# Nanobody replacements against ribosome-binding factor A

The target is ribosome-binding factor A from the Parcubacteria group: MQFQRILRVNELLRKELSRIVLESVELPESVFVTIAQAVSSPDLQHAKIYVTIIPEERSQQALAVLSKNIFEIQQKLNKRLVMRPIPKIEFVMI

The starting nanobody binder, numbered sequentially like the target, is: QVQLQESGGGLVQAGGSLRLSCAASGSITNPEMMGWYRQAPGKQREFVAISDEVRTMYAGSVKGRFTISRDNAKNTVYLQMNSLEPEDTAVYYCNVLYGIVQYWGQGTQVTVSA

A model of the two together, with the target as the first chain:
Amino acid sequence: MQFQRILRVNELLRKELSRIVLESVELPESVFVTIAQAVSSPDLQHAKIYVTIIPEERSQQALAVLSKNIFEIQQKLNKRLVMRPIPKIEFVMI
Amino acid sequence: QVQLQESGGGLVQAGGSLRLSCAASGSITNPEMMGWYRQAPGKQREFVAISDEVRTMYAGSVKGRFTISRDNAKNTVYLQMNSLEPEDTAVYYCNVLYGIVQYWGQGTQVTVSA
Repeated sequence: MQFQRILRVNELLRKELSRIVLESVELPESVFVTIAQAVSSPDLQHAKIYVTIIPEERSQQALAVLSKNIFEIQQKLNKRLVMRPIPKIEFVMI
Repeated sequence: QVQLQESGGGLVQAGGSLRLSCAASGSITNPEMMGWYRQAPGKQREFVAISDEVRTMYAGSVKGRFTISRDNAKNTVYLQMNSLEPEDTAVYYCNVLYGIVQYWGQGTQVTVSA
């Protein structure tokens, strides 16, 4: 098997969370959040979701909003993905 | 190695148009974000336009006049600049996020004369 499941899961997380954050998280119009990379643990129980936020001076505020909404974001992620288990996410600044 | 090649700058009269290009080369495939910043003489570098997979955002000062676009097959971003004003005079820099690393071009000069 030339294919690694973890790498496919990471890319799936990145794509789905990009849409979920855009559609579901209230952020100021002047704030731009990009999901850069997802990194899952080998057992797929946890994943770090690396983000960049522009402008930098608003980055801690935006990260706090993401973290405060993490339960709702996780639930939306769980509904979009057919796999089980689904990694428990946390947002991390690059 | 990632390399960014900017082109399309130059001298133009107020009300005119220019199109900037930034080609990302090397081992880049599908960068997460591409965009443009600018720096006028004596000022700090400021955001102009950025685009990622899901949205595009413009600085208020260029909204409606500038349009960013991407050709993902060529890993190239474009900035169409219309209705140019003297205050748009600056060095324009391409910016790319690839993986978790940001890359910057060397800049291309845009000069708008009255």

All structures and binding outcomes here are computed predictions, not measurements.

1. Binder Leu97, in CDR3, rests against target Thr52. Should Leu97→Phe be taken into affinity maturation? No; it is predicted to undermine binding severely, and the starting design remains the reference, the best design so far. The variant cannot be placed on the target with confidence, so its contacts are unknown. An aromatic ring may simply fit poorly where leucine meets the target's strands.

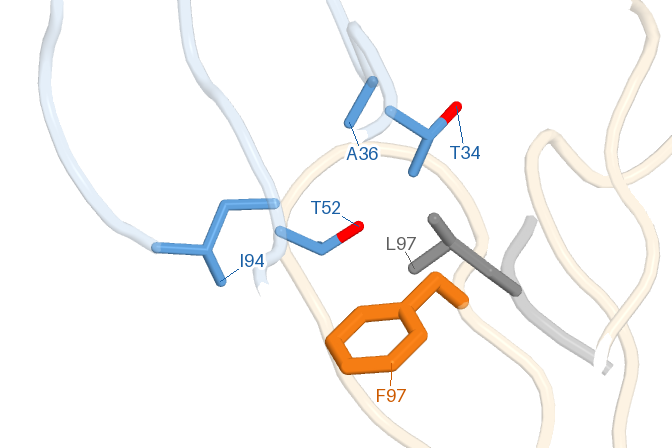
Leu97→Phe, with the old side chain in gray, the new one in orange, and target Thr34, Ala36, Thr52 and Ile94 in blue. The close-ups each come from a single predicted structure, whose polar contacts are dashed; only those that persist from model to model count as bonds in the text.

2. In the binder's CDR1, Pro31 has no consistent target contact, while Met33 lies against target Phe32 and Ile54. Would Pro31→Ala with Met33→Trp make a stronger or a weaker candidate? Much weaker, the prediction suggests, and the pair is dropped. No reliable bound arrangement emerges. Losing proline could loosen the loop, or tryptophan could crowd the interface, but this round cannot separate the two.

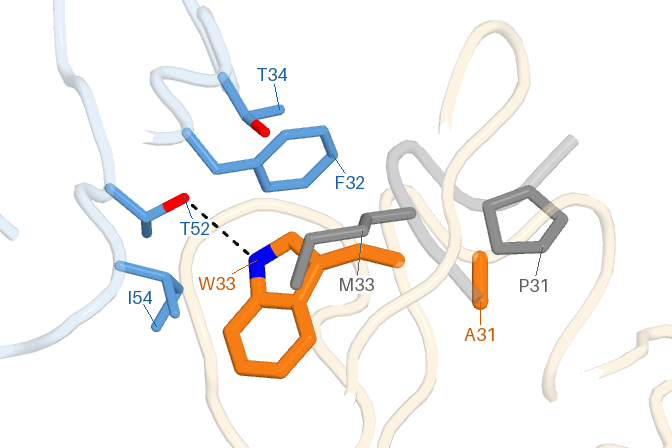
Pro31→Ala and Met33→Trp, with target Phe32, Thr34, Thr52 and Ile54.

3. In CDR2, binder Ser51 only grazes target Phe32, whereas binder Arg55 lies against target Leu22 and Phe32 and hydrogen-bonds to the backbone of Glu29 and Val31. Are Ser51→Asp and Arg55→Gln together expected to increase affinity? No; a decrease is expected, and the reference stands. The variant's placement is uncertain. Both replacements make the loop more negative, and one shortens a well-connected side chain, but neither can be blamed alone.

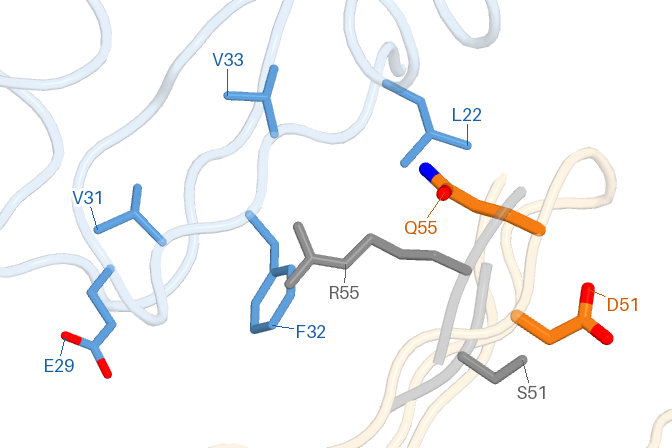
Ser51→Asp and Arg55→Gln, with target Leu22, Glu29, Val31, Phe32 and Val33.

4. Binder Gln102, in CDR3, makes only faint contact with target Thr52. Is the Gln102→Lys variant a stronger or weaker binder than the reference? Stronger, as modelled, and it becomes the new reference. Lys102 hydrogen-bonds to target Thr52, and binder Met33 now settles against that same threonine. Lysine's longer, flexible side chain probably brings a hydrogen-bond donor within reach of a residue that glutamine hardly engages.

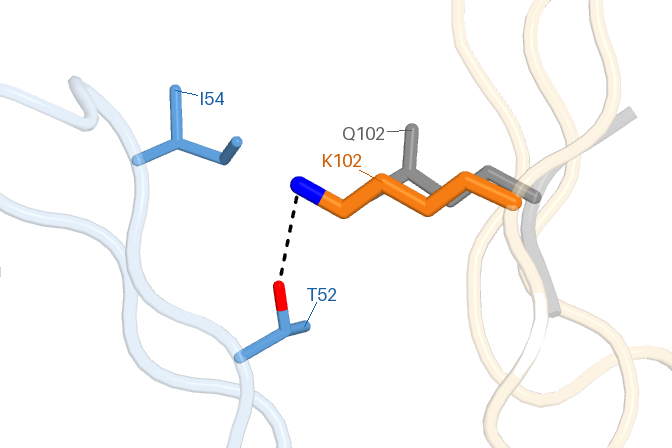
Gln102→Lys, with target Thr52 and Ile54.

5. In the updated reference, binder Arg55 lies against target Leu22 and Phe32 and hydrogen-bonds to the Val31 backbone. Does Arg55→Thr belong in affinity maturation? No; it is predicted to weaken binding, so arginine stays. Thr55 keeps only the contact with target Phe32. Elsewhere, binder Met33 loses target Thr34, and binder Leu97 loses target Thr52. Threonine is probably too short to reach the target's helix at Leu22 and its loop at Val31.

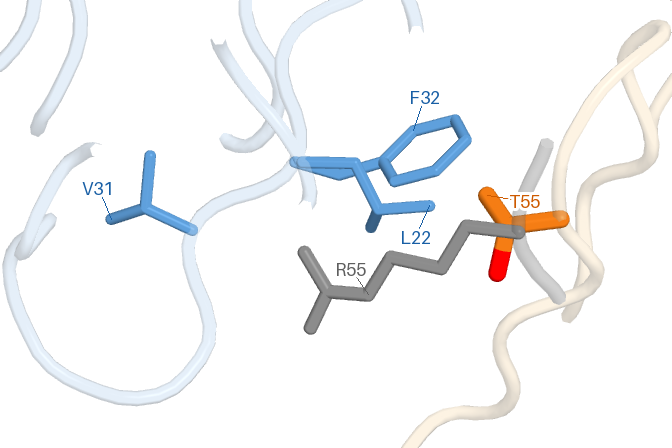
Arg55→Thr, with target Leu22, Val31 and Phe32.

6. Binder Glu53, in CDR2, forms a salt bridge with Arg14 on a target helix. Would Glu53→Met give a stronger or a weaker candidate? Weaker, by prediction, and it is set aside. There is no dependable picture of the new contacts. Methionine is roughly as long as glutamate but uncharged, so the likely cost is leaving the target's arginine without its negative partner.

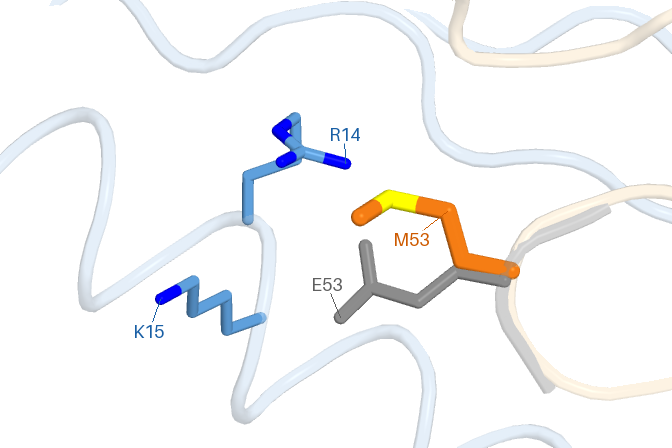
Glu53→Met, with target Arg14 and Lys15.

7. Binder Leu97 sits against target Ala36, Thr52 and Ile94 in the current reference. Is Leu97→Ile expected to raise affinity? No; a decrease is expected, and leucine is retained. How this variant sits on the target is unresolved. Isoleucine matches leucine in size and hydrophobic character but branches closer to the backbone. Taken with the phenylalanine result, this suggests that the site is sensitive to shape.

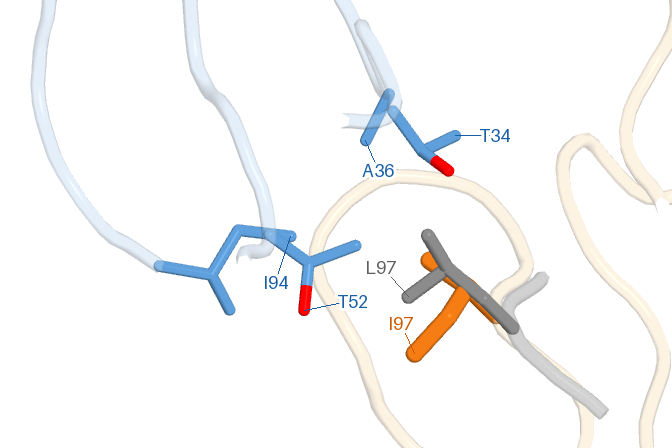
Leu97→Ile, with target Thr34, Ala36, Thr52 and Ile94.

8. Binder Glu32, in CDR1, leans on target Ala36. Does the Glu32→Gln variant bind more or less strongly than the reference? Far more strongly, in the prediction, and it takes over as the reference. Gln32 keeps the contact and adds a hydrogen bond to the backbone of target Ala36. Binder Arg55 regains its bond to the target's Glu29 backbone, although binder Leu97 parts from target Thr52. Because the side chain hardly changes size, the benefit plausibly comes from removing a charge that is costly to shield from water against this strand. The new hydrogen bond may also help.

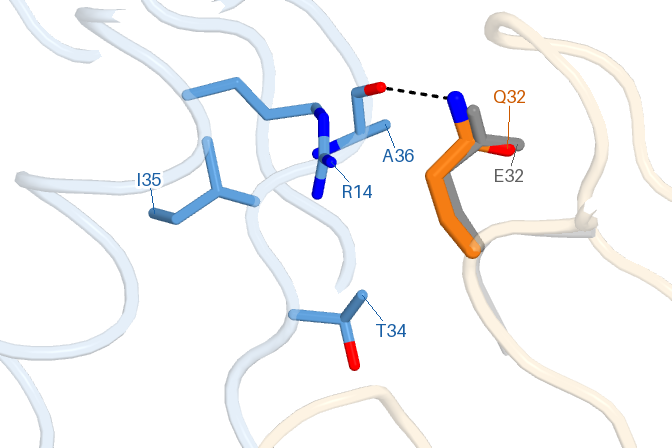
Glu32→Gln, with target Arg14, Thr34, Ile35 and Ala36.

9. Binder Ile28 has no lasting target contact, while binder Gln32 touches target Ala36 and bonds to its backbone. Should Ile28→Leu and Gln32→Thr go into affinity maturation together? Yes; they are predicted to boost binding, and both join the reference. Leu28 still has no regular partner, and Thr32 only brushes target Arg14, Thr34, Ile35 and Ala36. Binder Met33 also loses target Phe32. These contacts do not explain the gain, and neither replacement can take sole credit. They do suggest that glutamine's hydrogen bond is dispensable in a design where position 32 stays neutral.

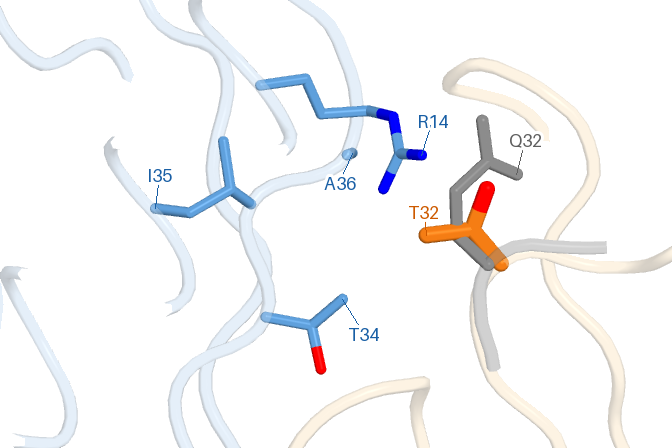
Gln32→Thr, with target Arg14, Thr34, Ile35 and Ala36.

10. Binder Met33 now rests on target Thr34 and Thr52. Would Met33→Trp alone make a stronger or a weaker candidate? Neither; predicted binding is about equivalent, and methionine stays. Trp33 covers target Phe32, Thr34, Thr52 and Ile54 and hydrogen-bonds to Thr52. Binder Phe47 gains contact with target Ile54 and Pro55, and binder Arg55 bonds to the target's Val33 backbone. However, binder Asp52 loses its packing and hydrogen bond with target Thr34, and binder Glu53 loses its salt bridge to target Arg14. Gains and losses appear to cancel. This casts suspicion on Pro31→Ala in round 2, though the reference has changed since then.

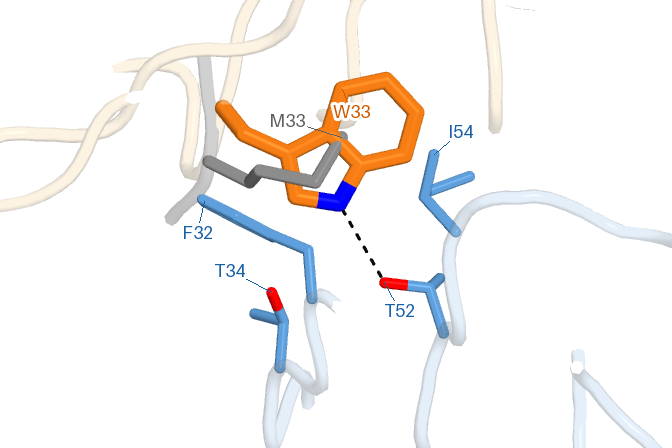
Met33→Trp, with target Phe32, Thr34, Thr52 and Ile54.

11. Binder Arg55 lies along target Leu22 and Phe32 and bonds to the backbone of Glu29 and Val31. Is Arg55→Phe expected to increase affinity? No; a large decrease is expected, and the reference is unchanged. The variant has no trustworthy bound position. A phenyl ring might suit the hydrophobic neighbors, but it cannot donate hydrogen bonds. As with threonine, the missing feature is probably arginine's combination of reach and a polar tip.

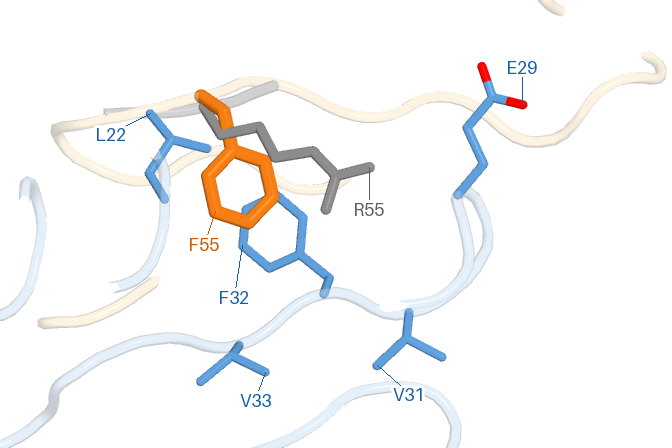
Arg55→Phe laid onto the earlier design's pose, with target Leu22, Glu29, Val31, Phe32 and Val33.

12. Binder Ser51 just skims target Phe32. Is the Ser51→Arg variant a stronger or weaker binder than the reference? Neither; it is computed to be about on par and is not adopted. Arg51 makes the same marginal contact. Its extra length and positive charge apparently find no partner on the target and cause no serious obstruction.

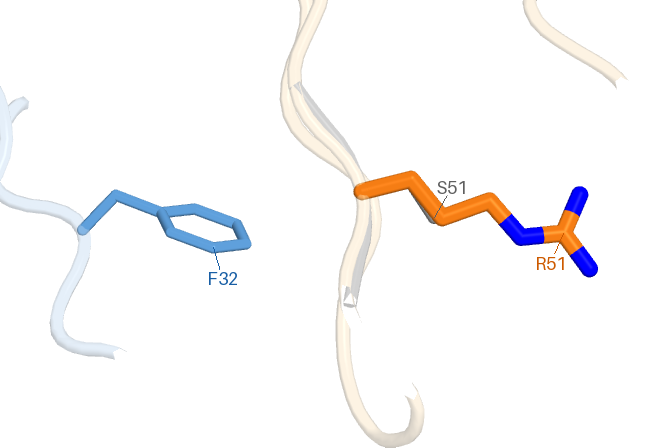
Ser51→Arg, with target Phe32.

13. Binder Thr29, in CDR1, makes no persistent contact with the target. Should Thr29→Ala be included in affinity maturation? It is optional; predicted binding seems unaffected, and the reference keeps threonine. Ala29 does not engage the target either, so trimming this side chain probably removes nothing the interface depends on.

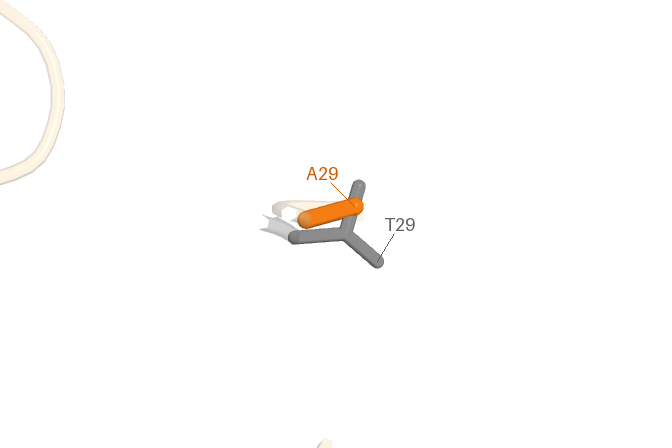
Thr29→Ala, with no target residue close enough to be drawn.

14. Binder Gly99, in CDR3, lightly touches target Ala36 and Gln37. Would Gly99→Met yield a stronger or a weaker candidate? Weaker, according to the prediction, so glycine remains. Met99 makes no firmer contact with those residues, and neighboring binder Ile100 comes away from target Gln37. Glycine permits backbone angles that other residues resist, and it may let the loop bend so as to position Ile100.

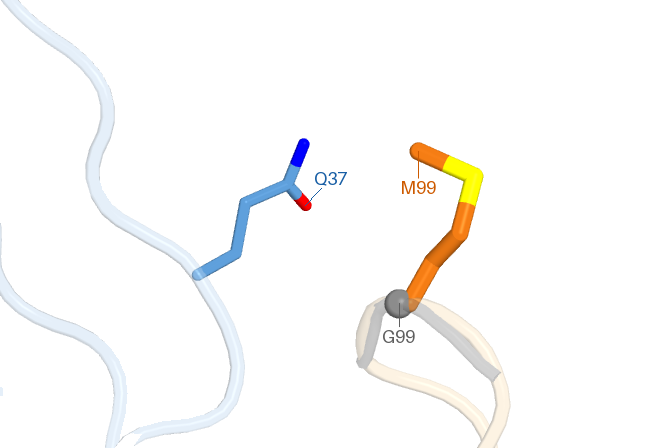
Gly99→Met, with target Gln37.

15. Binder Glu53 pairs its charge with target Arg14. Is Glu53→Asp expected to improve affinity? No; little change is expected, and glutamate is kept. Asp53 preserves the salt bridge despite its shorter side chain. Set beside the methionine result, this suggests that negative charge matters more here than exact length.

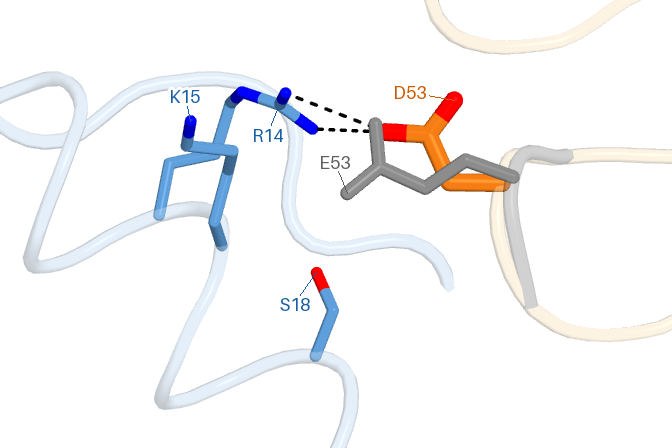
Glu53→Asp, with target Arg14, Lys15 and Ser18.

16. With CDR1 altered since round 7, binder Leu97 now nestles against target Ala36 and Ile94. Is the Leu97→Ile variant stronger or weaker than this reference? Its predicted binding is far weaker, and the replacement is rejected. Ile97 contacts target Thr52 in place of Ala36 and Ile94, while binder Lys102 loses its hydrogen bond to that threonine. The different branching probably redirects the side chain and disturbs the neighboring interaction.

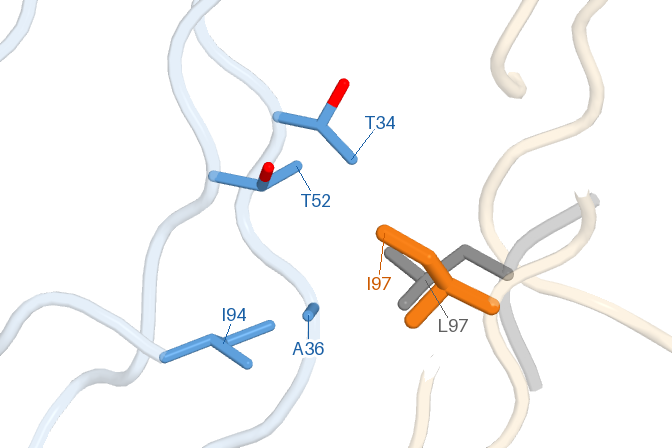
Leu97→Ile, with target Thr34, Ala36, Thr52 and Ile94.

The best design overall is the reference from round 9. It carries Ile28→Leu, Glu32→Thr (by way of glutamine) and Gln102→Lys, has a confidently modelled interface, and is predicted to bind far better than the start.

Its sequence is: QVQLQESGGGLVQAGGSLRLSCAASGSLTNPTMMGWYRQAPGKQREFVAISDEVRTMYAGSVKGRFTISRDNAKNTVYLQMNSLEPEDTAVYYCNVLYGIVKYWGQGTQVTVSA

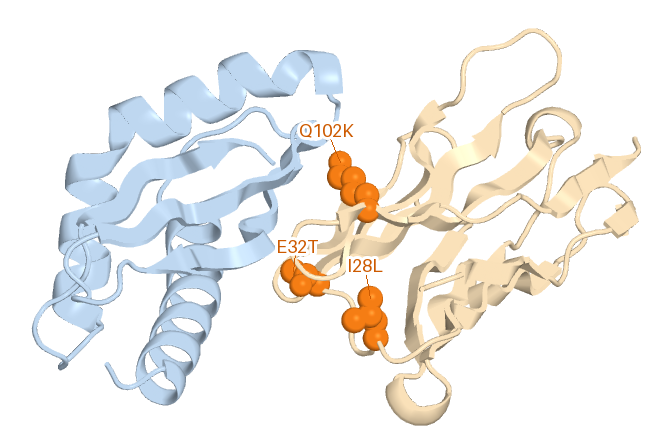
The whole final complex, with the target in pale blue, the binder in pale orange and the side chains that differ from the start as orange spheres.

For this target, the predictions favor a CDR2 with an acidic residue at 53, facing target Arg14, and arginine at 55, which lies across target Leu22 and Phe32 while bonding to the adjacent loop's backbone. In CDR3 they favor leucine at 97 against target Ala36 and Ile94, glycine at 99, and lysine at 102 to reach target Thr52. In CDR1 they favor a neutral polar residue at 32, while 33 accepts methionine or, in the improved design, tryptophan. Binder Ile50, Asp52, Val54, Met57 and Ile100 also carry the modelled interface, but their alternatives are untested.

The replacements tried singly at binder positions 29 and 51 make little predicted difference. The choices the predictions disfavor are glutamate at 32, uncharged methionine at 53, threonine or phenylalanine at 55, isoleucine or phenylalanine at 97, and the bulk of methionine at 99.